The target is a DUF4160 domain-containing protein from Sphingomonas.

Target sequence: MPTVIIIDGIRIEIYTDDHPPPHFHVKAGGMRAKFDISTGELLQGSLDKRSMRKVRQWMRFNGDLLMQVWISSRPR

Starting antibody Fv, with each chain numbered sequentially: VH: DVQLVESGGGLVQPGGSRKLSCSASGFTISKYAMHWVRQAPEKGLEWVAYIWGDSGNKYYADTVKGRFTISRDDPKNTLFLQMTSLRSEDTAMYYCVRQTFYSDGSVSYFWGQGTTLTVSS VL: DIVMTQATSSVPVTPGESVSISCRSSKSLRVNERLNLLYWFLQRPGQSPQLLIYRASNRASGVPDRFSGSGSGTAFTLTISRLEAEDVGVYYCMQSLQPPYTFGAGTKLELK

The predicted pose of the binder on its target:
């Protein structure tokens, strides 16, 4: 089961045992995107302008949270 | 060997300014979350600010927002805390801290020895 | 801001005994069924703080197994079994759920 975080209707997902680099998935309004946790860069997909702005604002403050979820979701 | 060496503390008048430095060696500072944490005399720990990895995103405690600026000089591998409008409440030992995430799921916090700022008034 | 509360400021201790230190948060630190973003640090006299426990229950590298963390949500406990003299110092909990990151006021362990 992925870890799911909901922010203002935007779905953030971090999957167990996903491939590096550390990243998270976003689903909003039928669109999907994937972001690098460390750099904040968009790796795949796209979002509408409003959702993109919200995700980028949120991730500025939540890199530690995202990384903690990523490293704790890895099998040993 | 990983090292963090803080400097730049000392005695400052209220309302004054001071820039703290933290020289890092043994790792590339821009690849990690770097923090400043302070401890007033006979008091507990207070998180002050961080600068996050490659993105360079910054965040500040409310008690210092608008007065303190965290920054780094990546070529010199040095973290800074620029402090202005200093108050007696800013008197503390200031620690430079590296946060590391390991692929096996472990975490470490590596602390420097600290530098003491005294705001005398 | 998330307020971290350590209700006990000082505990006199004797080597060999078991001691528990409590920490409560004003907001749940639980991210998923297994993940709580709560950290424990020890500051021995005259030293910089050191990490003991990350994510509520995981011992940091080099930390003896007599240290254990437990709890979830808003209530957390650090337990030291068979306490040794070197374990004296101030223990701080810290939340890492969201900035500004915040510490409890600390619980000091002192030899009787």
């Amino acid at each position: 089961m992925p870890t799911v975080i909901i922010i203002d209707g935007i779905r953030i997902e971090i999957y167990t045992d996903d491939h590096p680099p550390p990243h998270f998935h976003v689903k909003a309004g039928g669109m999907r995107a994937k972001f690098d946790i460390s750099t904040g860069e968009l790796l795949q997909g796209s979002l509408d302008k409003r959702s993109m702005r919200k995700v980028r604002q949120w991730m500025r403050f939540n890199g530690d949270l995202l990384m903690q979820v990523w490293i704790s979701s890895r099998p040993r | 060997d990983v090292q963090l060496v803080e400097s730049g503390g000392g005695l400052v008048q209220p309302g004054g300014s001071r820039k703290l430095s933290c020289s890092a060696s043994g790792f590339t500072i821009s690849k990690y979350a770097m923090h400043w944490v302070r401890q007033a005399p006979e008091k507990g720990l207070e998180w002050v600010a961080y600068i996050w990895g490659d993105s360079g995103n910054k965040y500040y405690a409310d008690t210092v927002k608008g007065r303190f600026t965290i920054s780094r000089d990546d070529p010199k591998n040095t973290l800074f805390l620029q402090m202005t409008s200093l108050r007696s409440e800013d008197t503390a030992m200031y620690y430079c801290v590296r946060q590391t995430f390991y692929s096996d799921g472990s975490v470490s916090y590596f602390w420097g020895q600290g530098t003491t700022l005294t705001v005398s008034s | 801001d998330i307020v971290m509360t350590q209700a006990t400021s000082s505990v006199p201790v004797t080597p060999g005994e078991s001691v528990s230190i409590s920490c409560r948060s004003s907001k749940s630190l639980r991210v998923n069924e297994r993940l709580n973003l709560l950290y424990w640090f020890l500051q021995r006299p005259g030293q910089s703080p050191q990490l003991l426990i990350y994510r509520a229950s995981n011992r940091a590298s080099g930390v003896p197994d007599r240290f254990s963390g437990s709890g979830s949500g808003t209530a957390f406990t650090l337990t030291i079994s068979r306490l040794e003299a070197e374990d004296v110092g101030v223990y701080y909990c810290m939340q890492s759920l969201q900035p500004p990151y915040t510490f409890g006021a600390g619980t000091k362990l002192e030899l009787k």

None of these binders has been made or tested, so every structure and outcome here is a prediction.

## Round 1

We begin with heavy S55->D + light L35->Y. The serine, in CDR-H2, rests against target T39, and the leucine, in CDR-L1, against target V69. Once these mutations are made, the predicted interaction is severely undermined. No reliable pose emerges, so we keep the starting design as the parent sequence. Either the new charge or the bulky ring could be responsible.

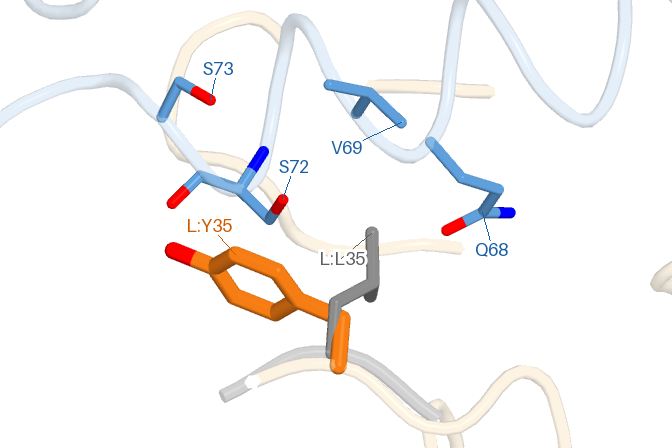
Light L35->Y is overlaid on the earlier pose near target Q68, V69 and S72, with the old side chain gray, the new one orange and the target blue. Only one of the repeated predictions is pictured each time, with dashes for its possible hydrogen bonds; the description keeps to bonds found in a majority of the models.

## Round 2

Heavy G105, in CDR-H3, just grazes target I71. What is modeled here is G105->H, and it appears to impair binding badly. The complex cannot be placed with confidence, and we keep the glycine. Perhaps there is no room for a ring.

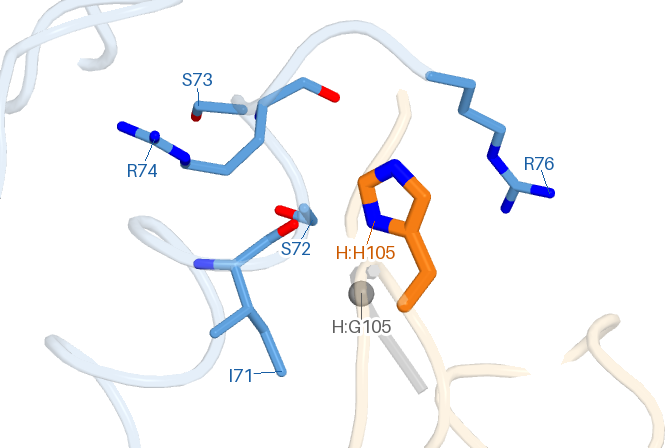
Heavy G105->H is overlaid on the earlier pose near target I71, S72 and R74.

## Round 3

At the same spot beside target I71, we try a smaller side chain, heavy G105->T. The predicted effect is that binding gets much weaker. Again there is no trustworthy pose. Since threonine fares as poorly as histidine, the loop may need a backbone shape that glycine adopts most easily.

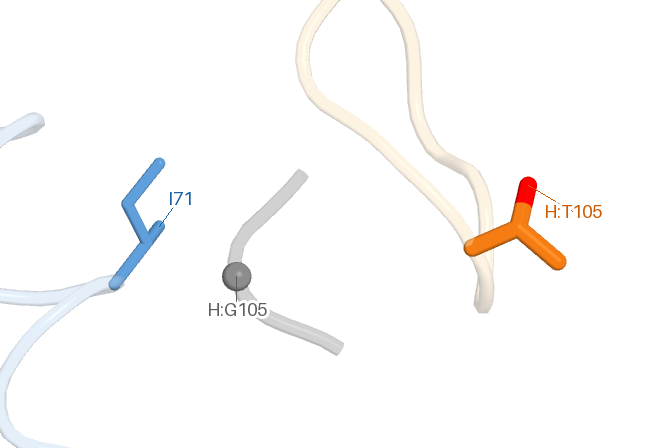
Heavy G105->T is overlaid on the earlier pose beside target I71.

## Round 4

Heavy N57, in CDR-H2, lies against target R60. Once N57->H is made, the modeled interaction is greatly weakened. The pose is too uncertain to show why, though a rigid ring may sit awkwardly beside the arginine. The parent sequence stands.

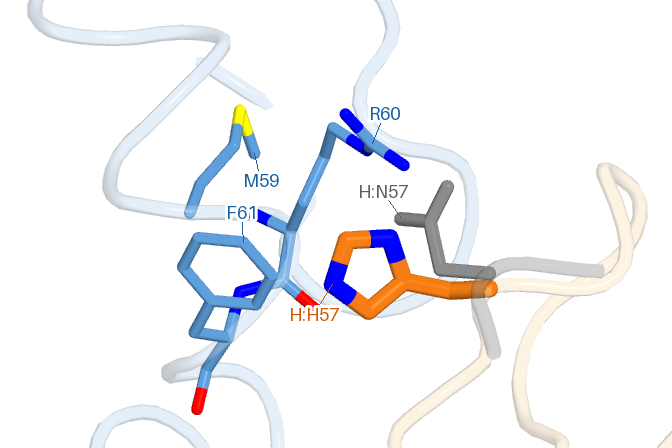
Heavy N57->H is overlaid on the earlier pose near target M59, R60 and F61.

## Round 5

Heavy A33, in CDR-H1, has no lasting contact with the target. We model A33->N, and it appears to enhance predicted binding, giving us a new parent sequence.

The asparagine makes no lasting contact either, but things shift around it. Heavy D54 settles against target S38. Target Q68 loses its hydrogen bond to light R55, gains one to light S96, and leans on light Y39. The effect is probably indirect, through the seating of the loops.

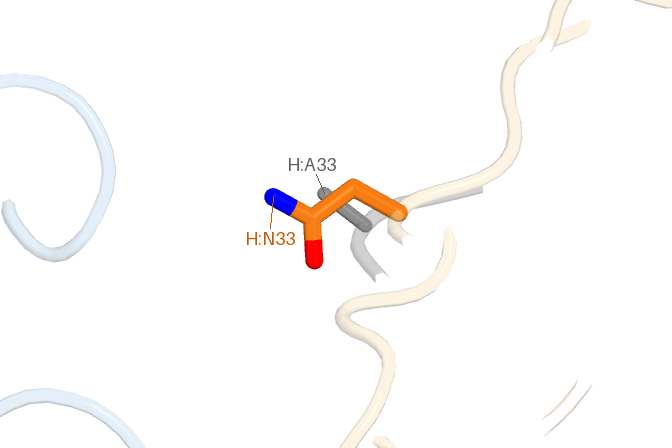
Heavy A33->N is shown, with no target residue near enough to draw.

## Round 6

Next is heavy Y59->F + light L37->R. The tyrosine, in CDR-H2, meets target F61, and the leucine, in CDR-L1, covers target L65 and Q68. The predicted effect is much weaker binding. No dependable pose remains, and we drop both mutations. A charge may be unwelcome against L65, or the tyrosine's hydroxyl may matter.

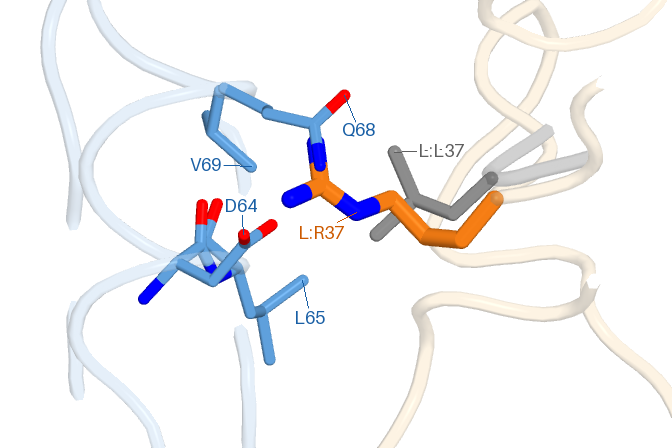
Light L37->R is overlaid on the earlier pose near target D64, L65, Q68 and V69.

## Round 7

In CDR-H2, heavy D54 touches target S38, and heavy N57 touches target R60. Once we make D54->P + N57->R, the predicted interaction stays about as it is in the parent sequence, which we keep.

The proline lets go of S38, while the arginine still lies against R60, so position 57 can evidently hold a long, flexible side chain. Target D64 trades a hydrogen bond with heavy Q99 for one with heavy Y50, and the light S96 backbone bonds to target Q68. Gains and losses may simply cancel.

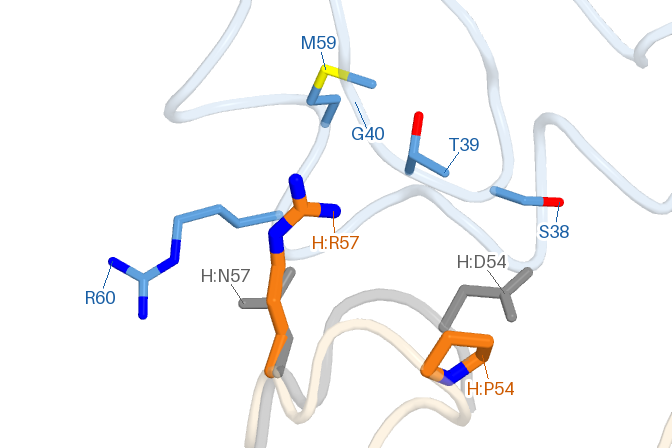
Heavy D54->P + N57->R are shown near target S38, T39 and R60.

## Round 8

Heavy S103, in CDR-H3, brushes target R74, and light L35 sits on target V69. What is modeled is heavy S103->M + light L35->V, and it appears to impair binding severely. There is no credible pose, and neither mutation stays. Valine may be too short to reach V69, but the methionine could also be at fault.

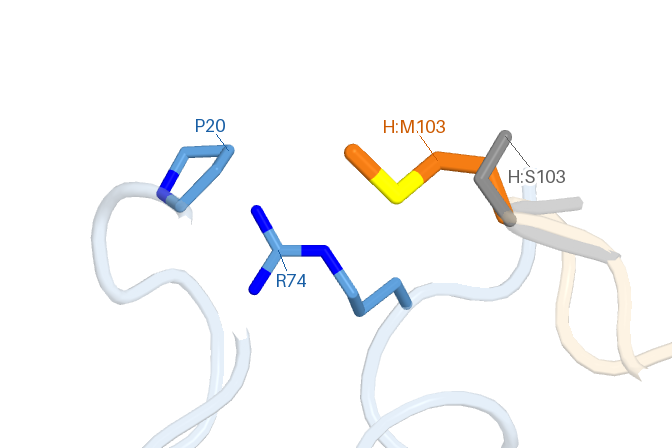
Heavy S103->M is overlaid on the earlier pose near target P20 and R74.

## Round 9

Now take heavy F101->K + Y102->W, in CDR-H3. F101 spreads across target D64, M67, Q68 and I71, while Y102 skims I71. The expected effect is that binding gets weaker, so the parent sequence stands.

The tryptophan reaches target P22, M67 and I71, but the lysine holds on to nothing, even with acidic D64 available. Heavy N57 also slips off target R60. A flexible, charged chain is probably a poor substitute for a flat ring on this helical surface.

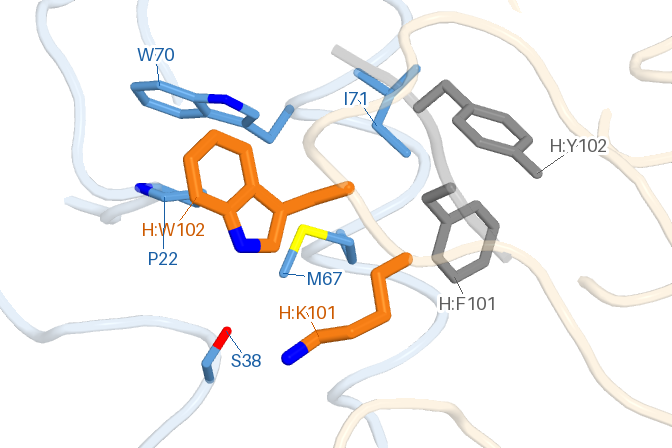
Heavy F101->K + Y102->W are shown near target P22, M67 and I71, with the old binder overlaid on the new pose.

## Round 10

Light R55, in CDR-L2, rests on target S72. Once R55->Q is made, the computed interaction is essentially preserved, and we stay with the parent sequence. The glutamine only grazes target Q68 and S72, but light L35 now reaches S72, and light S96 adds hydrogen bonds to target D64 and Q68. The arginine's charge seems dispensable.

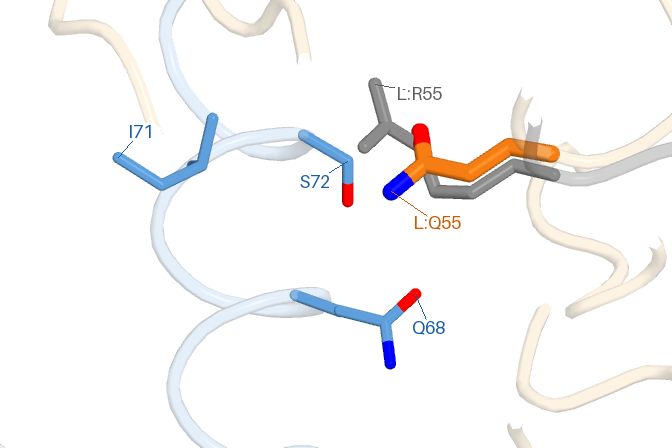
Light R55->Q is shown near target Q68, I71 and S72.

## Round 11

In CDR-L3, light S96 hydrogen-bonds to target Q68, and light P99 lightly touches target F61. We model S96->R + P99->N, and it appears to impair predicted binding greatly. No convincing pose is found, and both are discarded. Arginine may crowd a space suited to a small hydroxyl group, or the loop may loosen without its proline.

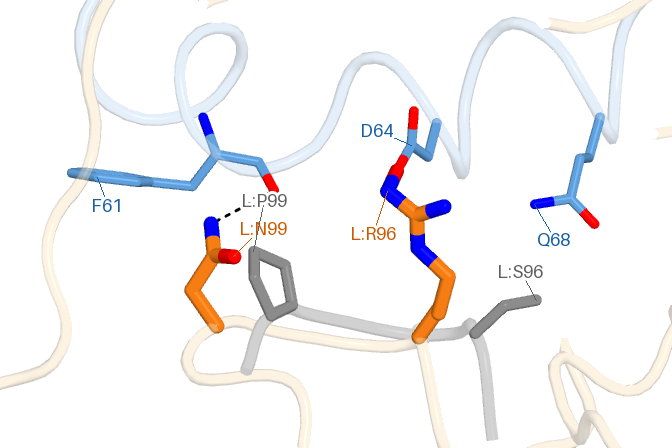
Light S96->R + P99->N are shown with target F61, D64 and Q68.

## Round 12

Heavy S106, in CDR-H3, is at the fringe of target I71, and light L97, in CDR-L3, at the fringe of target L65. With heavy S106->G + light L97->N, the predicted effect is far weaker binding, so neither is kept.

Both new residues still make glancing contact, the asparagine also with target N62. Heavy F101 comes off target D64, and light Y39 no longer presses against target Q68. These small shifts hardly explain so large a drop, though both mutations could unsettle their loops.

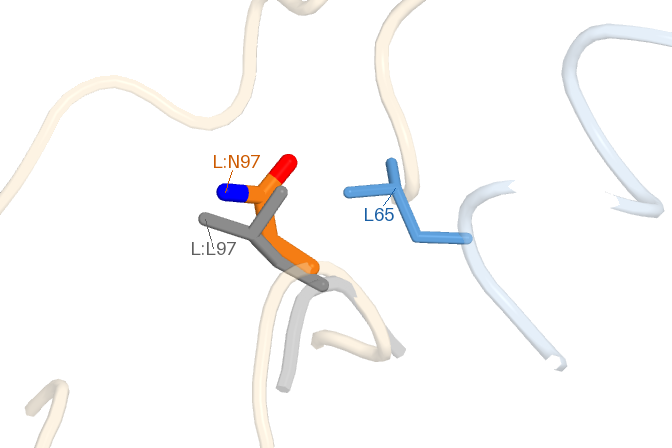
Light L97->N is shown beside target L65.

## Round 13

Here we have heavy F101->Y + V107->T, in CDR-H3. The phenylalanine covers target D64, M67, Q68 and I71, and the valine just reaches I71. Once both are made, the predicted interaction is strengthened, and this becomes the parent sequence.

The tyrosine keeps all that packing and hydrogen-bonds to D64, which loses its bond to heavy Q99. The threonine has no lasting contact. Heavy W52 meets target M67, and heavy Y59 bonds to the backbone of target R60 as heavy N57 eases away. A hydroxyl that serves the aspartate without sacrificing the ring is an attractive explanation, although the threonine may contribute.

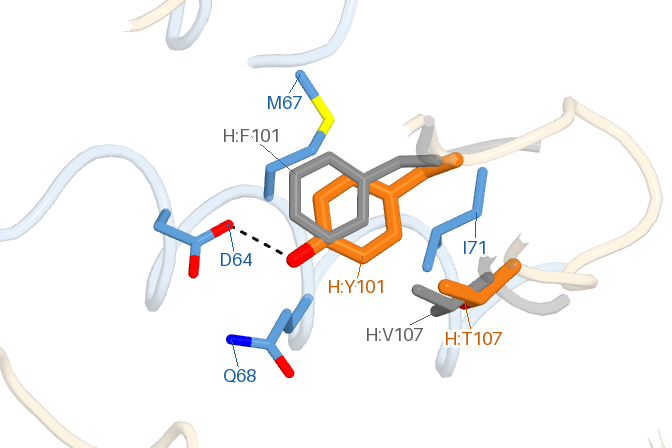
Heavy F101->Y + V107->T are shown with target D64, M67, Q68 and I71.

## Round 14

Heavy S103 brushes target I71 and R74, and light S96 hydrogen-bonds to target Q68 through both backbone and side chain. What is modeled is heavy S103->K + light S96->T, and it appears to enhance binding. We carry both forward.

The contacts stay the same, so they do not explain the gain. Threonine keeps the hydroxyl, and its branching may steady the bonds to Q68, but we cannot separate its effect from the lysine's.

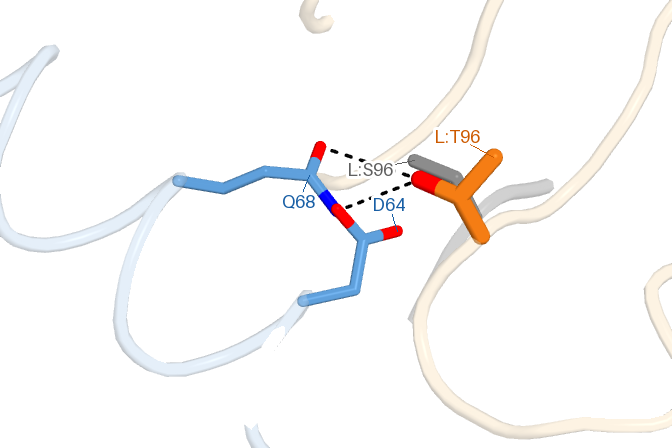
Light S96->T is shown near target D64 and Q68.

## Round 15

Heavy Y101->F + light T96->S restores the original residues at positions that hydrogen-bond to target D64 and Q68, respectively. The computed effect is that binding gets weaker, and we keep the parent sequence.

The serine retains the bonds to Q68. The phenylalanine still covers target M67, Q68 and I71 but loses D64, which returns to heavy Q99. That supports a role for the tyrosine's hydroxyl, without isolating it.

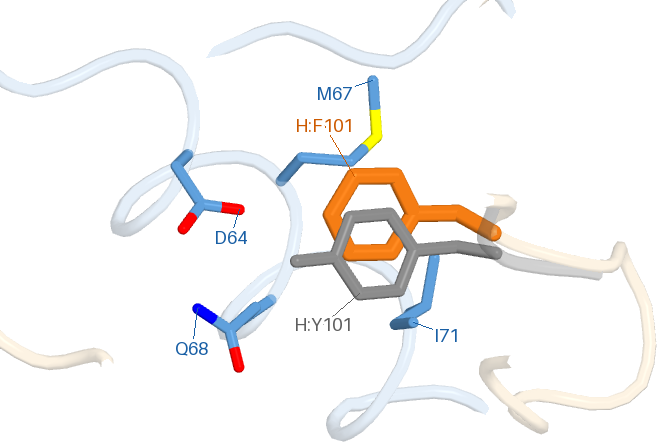
Heavy Y101->F is shown with target D64, M67, Q68 and I71.

## Round 16

Heavy N57 now only skims target R60, and heavy K103 skims target I71 and R74. Once N57->S + K103->S is made, the modeled interaction is undermined, so both are dropped. S57 still grazes R60, S103 reaches only R74, and heavy Y101 gains a hydrogen bond to target Q68. The contacts offer little explanation.

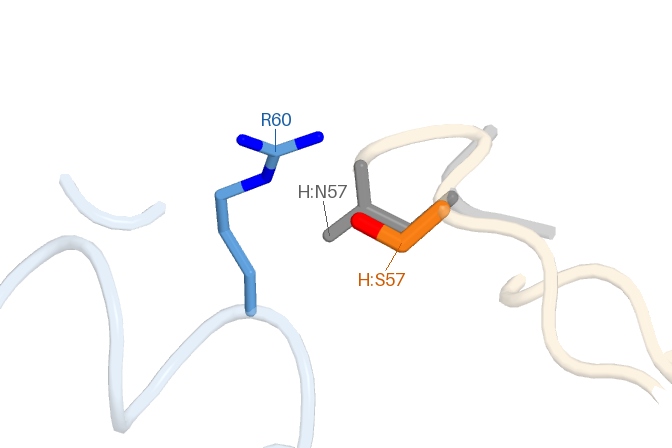
Heavy N57->S is shown beside target R60.

## Round 17

Heavy N33 has no lasting target contact, and heavy G105 grazes target I71. We model N33->M + G105->H, and it appears to impair predicted binding heavily. The parent sequence stands.

The methionine reaches target D64, the histidine finds no steady partner, and the light T96 backbone loses its bond to target Q68. Given rounds 2 and 3, the missing glycine is the main suspect.

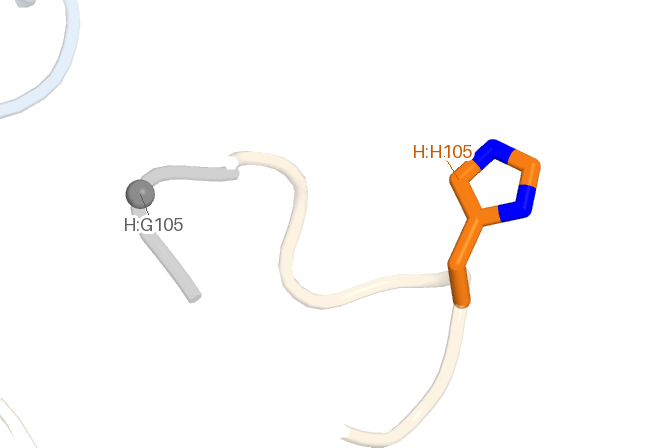
Heavy G105->H is shown with the old binder overlaid on the new pose and no target residue close enough to draw.

## Round 18

Consider heavy N33->M + light Y39->T. The asparagine stands clear of the target, while the tyrosine, in CDR-L1, hydrogen-bonds to target Q68. The predicted effect is weaker binding, and neither is kept.

The threonine, presumably too short, loses Q68, and light V31 leaves target L65. The methionine again touches target D64, but a nonpolar side chain has little to offer a carboxylate.

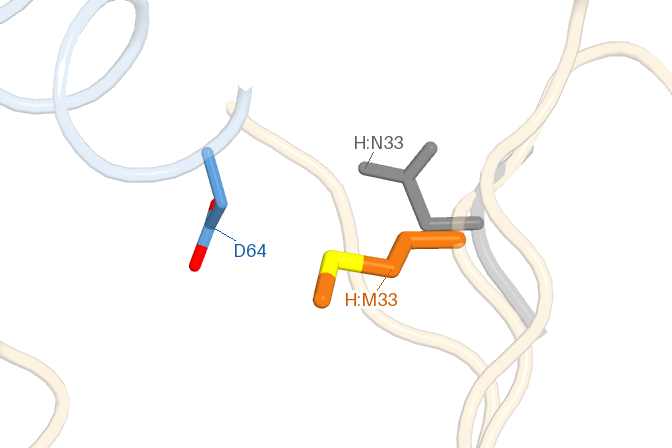
Heavy N33->M is shown beside target D64.

## What the target wants

The best design comes from round 14 and carries heavy A33->N + F101->Y + S103->K + V107->T, together with light S96->T. Its interface is modeled with confidence, and it is predicted to bind far better than the starting design.

Final sequence: VH: DVQLVESGGGLVQPGGSRKLSCSASGFTISKYNMHWVRQAPEKGLEWVAYIWGDSGNKYYADTVKGRFTISRDDPKNTLFLQMTSLRSEDTAMYYCVRQTYYKDGSTSYFWGQGTTLTVSS VL: DIVMTQATSSVPVTPGESVSISCRSSKSLRVNERLNLLYWFLQRPGQSPQLLIYRASNRASGVPDRFSGSGSGTAFTLTISRLEAEDVGVYYCMQTLQPPYTFGAGTKLELK

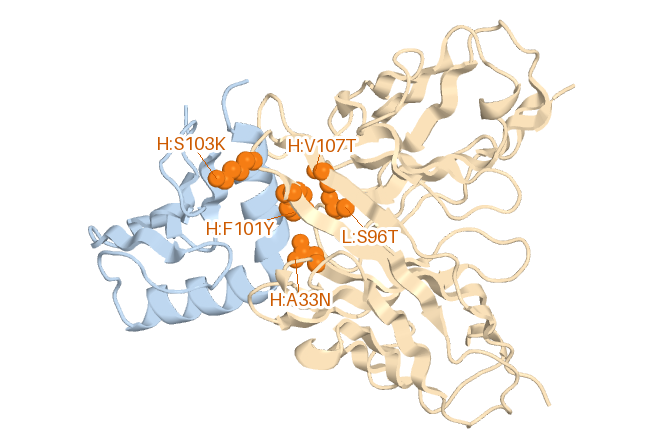
The final complex is shown with the target pale blue, the binder pale orange and the mutated side chains as orange spheres.

The predictions favor a binder centered on the target's helical stretch from R60 to S72, with hydrogen-bond partners for D64 and Q68. Tyrosines at heavy 101 and light 101 serve D64, while light Y39 and a small hydroxyl residue at light 96, here threonine, serve Q68.

Around these, they favor aromatic and nonpolar cover. Heavy Y101 lies across target M67 and I71, heavy W52 over target G63 to M67, and heavy Y59 against target R60 and F61. Light V31, L35 and L37 meet target L65, V69 and Q68, respectively. At the edge, light N32 bonds to target T3. Away from direct contact, asparagine is preferred to alanine at heavy 33.

The clearest things to avoid are replacing heavy G105 and putting histidine at heavy 57. More tentatively, since these were tried in pairs, the predictions discourage charges at heavy 101, light 37 and light 96, resizing light L35, and shortening light Y39.